Ranking minibinder variants against a TACO1/YebC-like protein

The target is a bacterial TACO1/YebC-like second and third domain-containing protein.

Target sequence: MTYEEITYEGYGPGGAAVLVEVMTDNKNRTVGEIRKVFSRHGGNMGESGCVGFLFEKKGHVVVDSSKVDEDKLMSIALDAGAEDMQREEGVFAVTSAPRDFEKVREAIVKAGIQPVSAEVTKLPKSTVKLEGKPAEQMLKLMEEMEEHDDVQHVYANFDIPEEIMAALTA

Starting binder: SRKKVKKEVEFYRMLWLMLYLIYARAGIDENVDDLVAIASNDDYEDEDEDEVLERFENAVKELQRIQLRFIIRNR

All structures and changes in binding described here come from computation, not experiment.

The binder's Leu17, on helix 1, rests against the target's Val62 and Ser117. Is L17I a good or a bad idea for binding? A bad one: predicted binding drops, and no reliable pose emerges. Isoleucine branches closer to the backbone, which may spoil the fit against these strand residues.

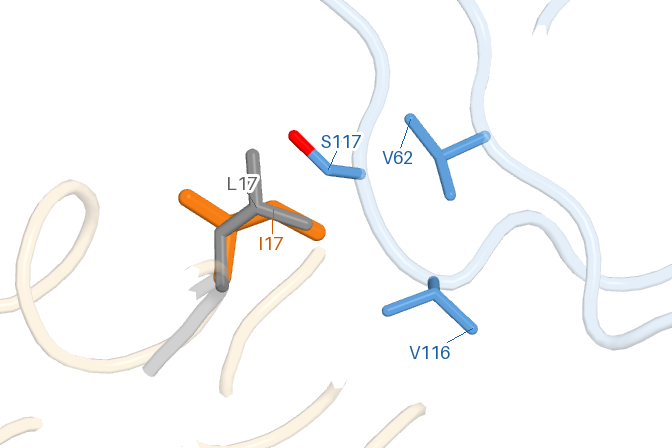
L17I, with the old side chain gray, the new one orange, and target residues Val62, Val116 and Ser117 blue. In every panel, a dashed line is a polar contact in that particular model; the text counts only contacts that most of the models share.

L17K+Y23T changes that same leucine along with Tyr23, which grazes the target's Asp64. Would you rate it positive, negative or null? Strongly negative, the prediction says. The complex cannot be modelled with confidence, though placing a charge against a hydrophobic patch may contribute.

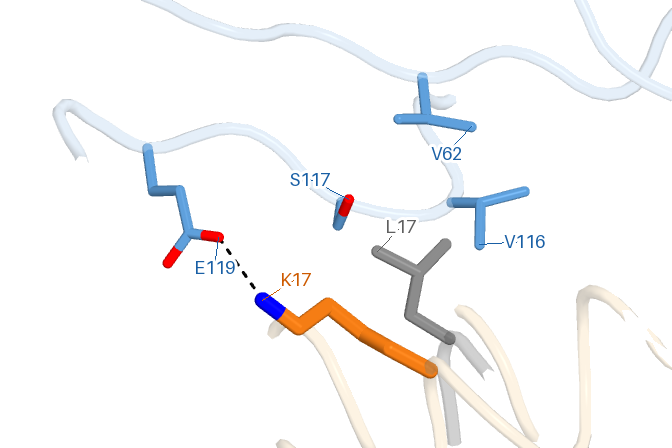
L17K beside target residues Val62, Val116, Ser117 and Glu119.

The binder's Glu10 lies near the target's like-charged Glu146, while Gln67, on helix 3, leans on target Met165. Which binds more strongly, E10R+Q67I or the starting design? The variant is predicted to be far stronger and becomes the running best. Arg10 forms a salt bridge with Glu146 and a hydrogen bond to the target's Gln152 backbone, while Ile67 only brushes target Ala166. Turning repulsion into attraction is a plausible cause, but neither mutation is tested alone.

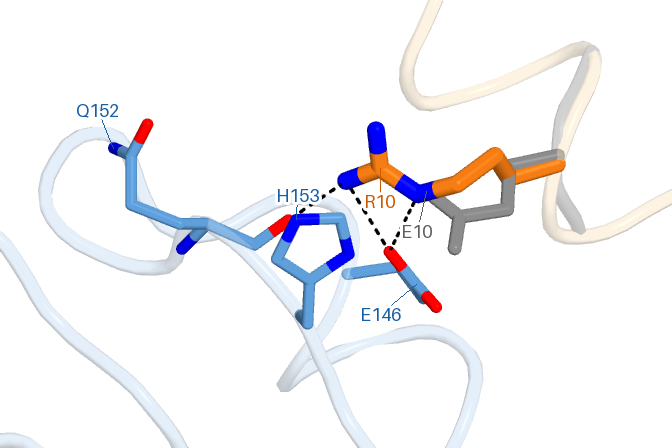
E10R beside target residues Glu146, Gln152 and His153.

The binder's Tyr20 lies against the target's Asp64 and Val116, hydrogen-bonding to the aspartate. Is Y20I tighter or looser than the running best? Much looser, as computed, with no dependable pose. Isoleucine has neither the ring nor the hydroxyl, and either loss could matter.

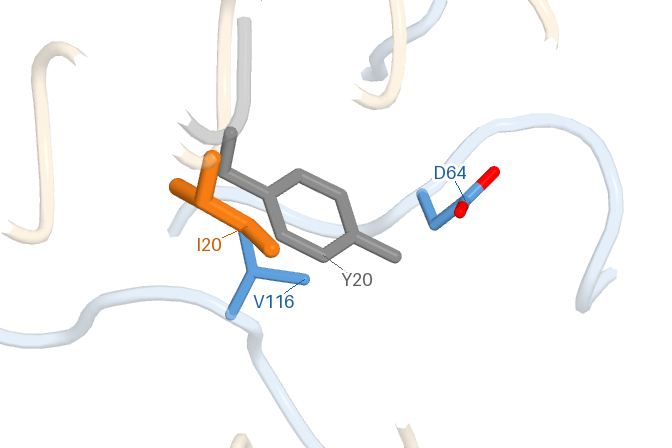
Y20I beside target residues Asp64 and Val116.

The binder's Phe11 covers Met142 and Glu143 on a target helix. What is the likely effect of F11N? A large predicted loss in binding. Asn11 hardly reaches target Glu146, and the binder's Met14 loses contact with target Phe158. A small polar amide probably cannot replace the ring's broad nonpolar surface.

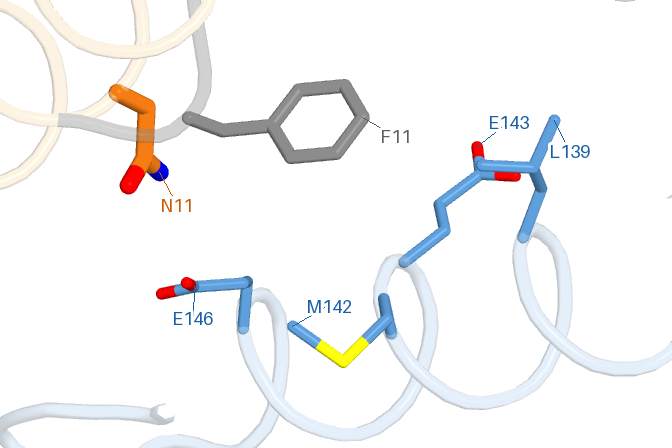
F11N beside target residues Leu139, Met142, Glu143 and Glu146.

L17M+I22V alters the leucine on target Val62 and Ser117, plus Ile22, which touches target Glu162 and Met165. Does it weaken the binder? Yes, it is predicted to be far weaker. Met17 keeps Val62 and trades Ser117 for Val116, while Val22 makes no lasting contact. The binder's Trp16 also loses its hydrogen bond to the target. Valine may be too short here, though methionine could share the blame.

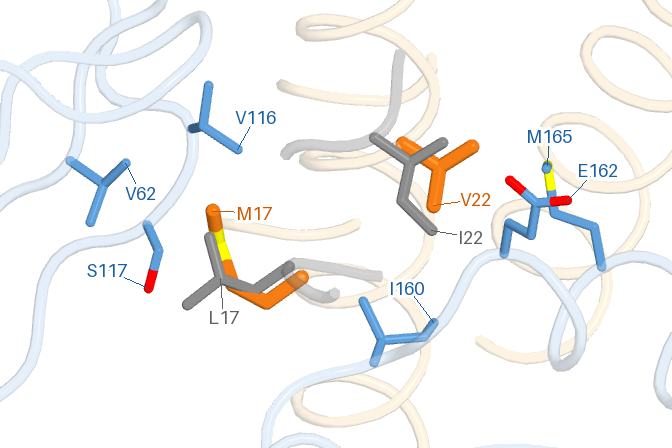
L17M+I22V beside target residues Val62, Val116, Ser117, Glu162 and Met165.

On helix 3, the binder's Gln64 hydrogen-bonds to the backbone of target Met165. Is Q64S a good idea or a bad one? A good one: predicted affinity rises sharply, making this the running best. Ser64 nestles against the target's Ala166, Thr169 and Ala170, hydrogen-bonding to the threonine's side chain and backbone. The binder's Leu15 and Arg65 gain contacts too, suggesting that a smaller residue lets the end of the target helix draw closer.

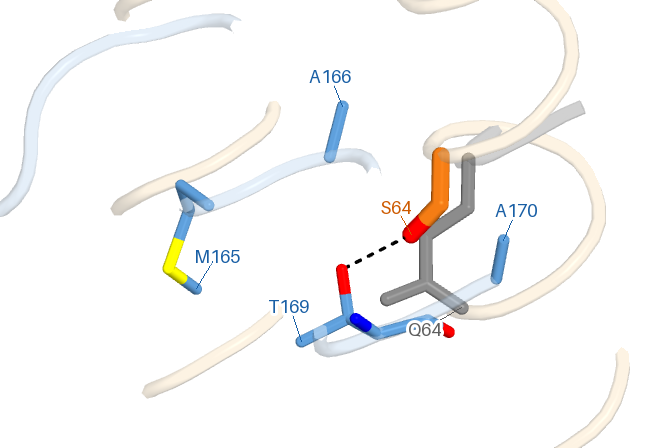
Q64S beside target residues Met165, Ala166, Thr169 and Ala170.

The binder's Leu17 still meets target Val62 and Ser117, and its terminal Arg75 forms a salt bridge with target Glu163. Is L17K+R75N positive, negative or null for affinity? Negative, by prediction. Lys17 keeps Ser117 and pairs with target Glu119 but leaves Val62, and Asn75 finds no stable partner. The new salt bridge apparently cannot repay what the two mutations give up.

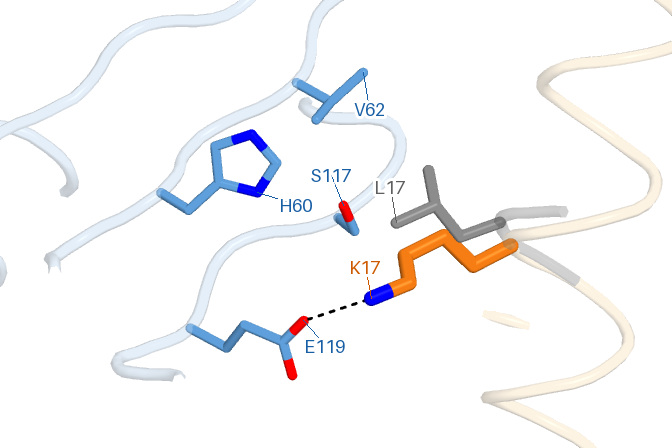
L17K beside target residues His60, Val62, Ser117 and Glu119.

L17M+L21W replaces that leucine again, along with Leu21, which sits on target Val91. Which binds more strongly, this variant or the running best? The running best is expected to. Met17 adds target Val116, and Trp21 adds target Val62 and Glu88, but the binder's Lys7 and Trp16 lose hydrogen bonds to the target backbone. The new side chains may nudge the helix out of position.

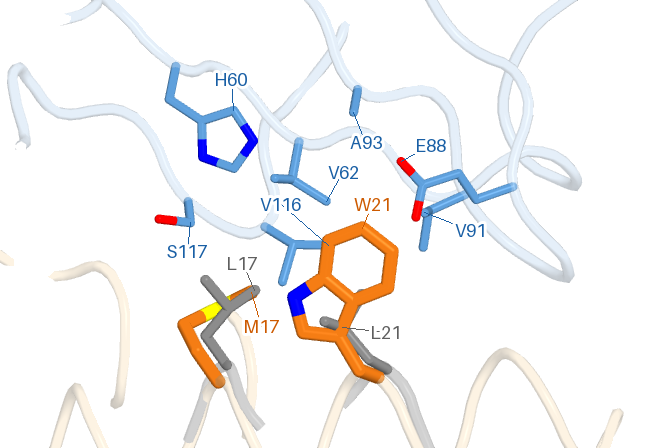
L17M+L21W beside target residues Val62, Glu88, Val91, Val116 and Ser117.

The binder's Trp16 touches target Val116 and hydrogen-bonds to its backbone. Is W16F tighter or looser? Neither: computed affinity roughly matches the running best, so tryptophan stays. Phe16 loses the bond and only skims the valine, which suggests that this contact contributes little.

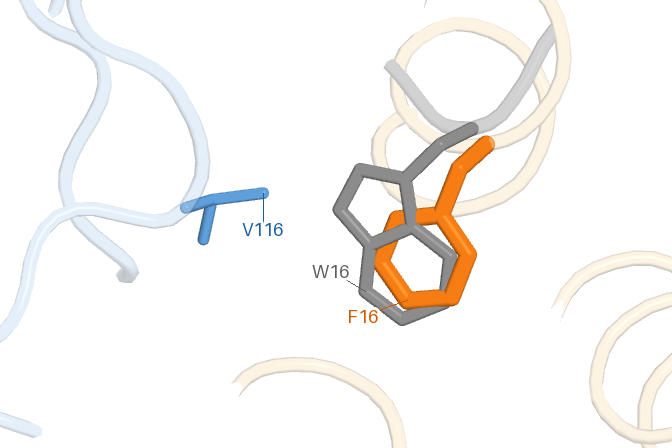
W16F beside target residue Val116.

The binder's Glu8 sits near the target's similarly negative Glu147, while its Ala26 has no consistent partner. What should we expect of E8K+A26L? A predicted gain in binding, and a new running best. Lys8 forms a salt bridge with Glu147, and Leu26 reaches target Glu162, although the binder's Lys7 and Trp16 give up hydrogen bonds. Better charge matching, added packing or both may be responsible.

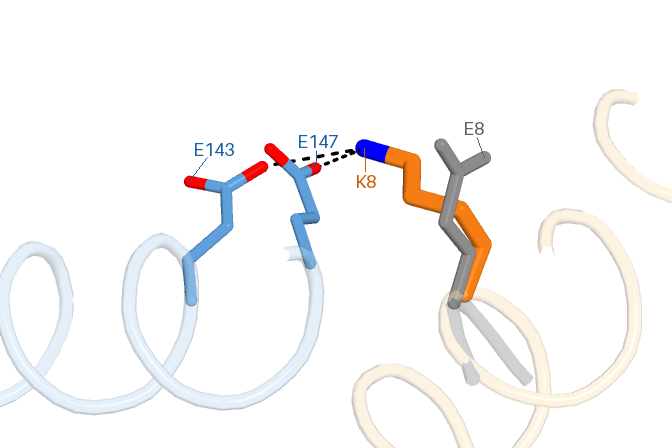
E8K beside target residues Glu143 and Glu147.

The binder's Met18 lies among the target's Phe158, Ile160 and Met165, and its Leu26 rests on target Glu162. Does M18R+L26N make a weaker binder? Not weaker, just about equivalent in the prediction, and it is not carried forward. Arg18 still lies against Phe158 and Met165 and hydrogen-bonds to the Phe158 backbone, while Asn26 hydrogen-bonds to Glu162. These polar contacts may offset the lost packing.

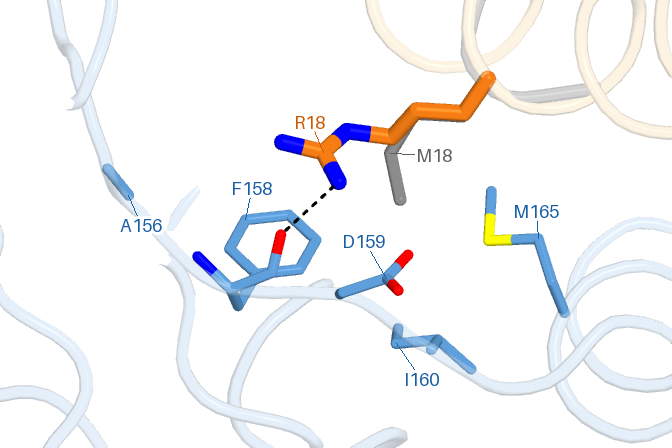
M18R beside target residues Phe158, Ile160 and Met165.

The binder's Ile67 now contacts target Ala166, and its Arg75 still pairs with target Glu163. Is I67M+R75Y a good idea or a bad one? A bad one, since modelled binding falls. Met67 keeps Ala166, but Tyr75 has no steady hold, and the binder's Arg25 and Leu26 lose contacts. Lost charge pairing may be part of the cost.

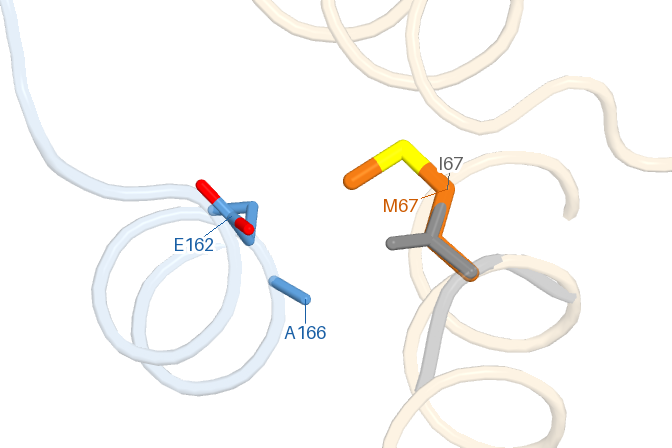
I67M beside target residues Glu162 and Ala166.

The binder's Lys7 runs along target Glu146 and hydrogen-bonds to the backbone of target loop residues His148 and Val151. Its Leu68 touches target Ala166 and Ala167. Is K7L+L68M positive, negative or null? The predicted effect is negative. Met68 keeps the old contacts and adds target Glu163, but Leu7 merely grazes the loop. The likeliest reason is that leucine's side chain cannot donate hydrogen bonds, although the mutations are not separated.

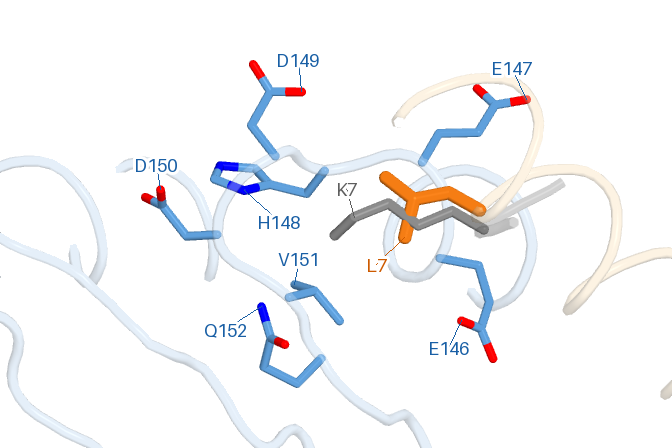
K7L beside target residues Glu146, His148 and Val151.

The binder's Lys61 leans on target Ala170. Which binds more strongly, K61I or the running best? Neither: they are predicted to be about equal, and lysine stays. Ile61 touches the same alanine, so the charge seems unimportant here.

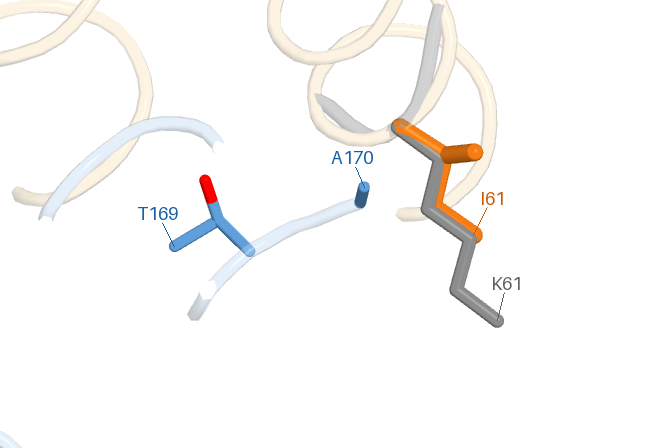
K61I beside target residues Thr169 and Ala170.

The best design overall carries E8K+E10R+A26L+Q64S+Q67I. It is predicted to bind far better than the start, with a confidently modelled interface.

Its sequence: SRKKVKKKVRFYRMLWLMLYLIYARLGIDENVDDLVAIASNDDYEDEDEDEVLERFENAVKELSRIILRFIIRNR

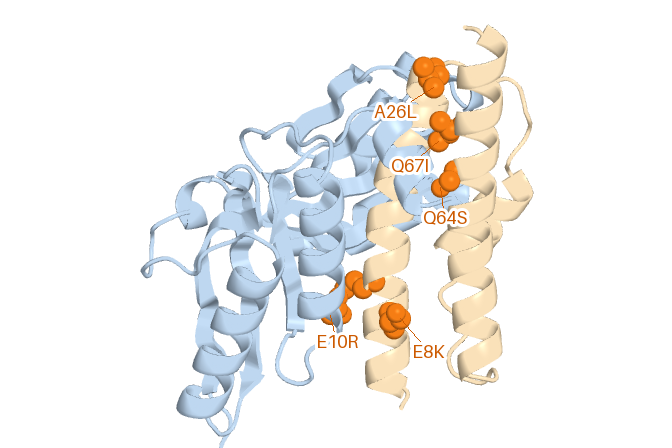
The final complex, with the target pale blue, the binder pale orange, and side chains that differ from the start as orange spheres.

What, then, does this target want? Along binder helix 1, the predictions favor Phe11 against target Met142, Leu17 against target Val62, and Tyr20 against target Asp64. Paired mutations also point, less certainly, to positive side chains at binder positions 8 and 10, facing target Glu147 and Glu146, and to keeping the binder's Lys7, Leu21, Ile22 and Arg75. On helix 3, the predictions favor a small hydrogen-bonding serine at position 64, beside target Thr169.

Binder positions 16 and 61, and 18 and 26 together, tolerate the replacements tried. The predictions argue against facing the target's acidic helix with more acids, removing the rings at binder positions 11 and 20, reshaping Leu17, or assuming that extra contacts must mean tighter binding.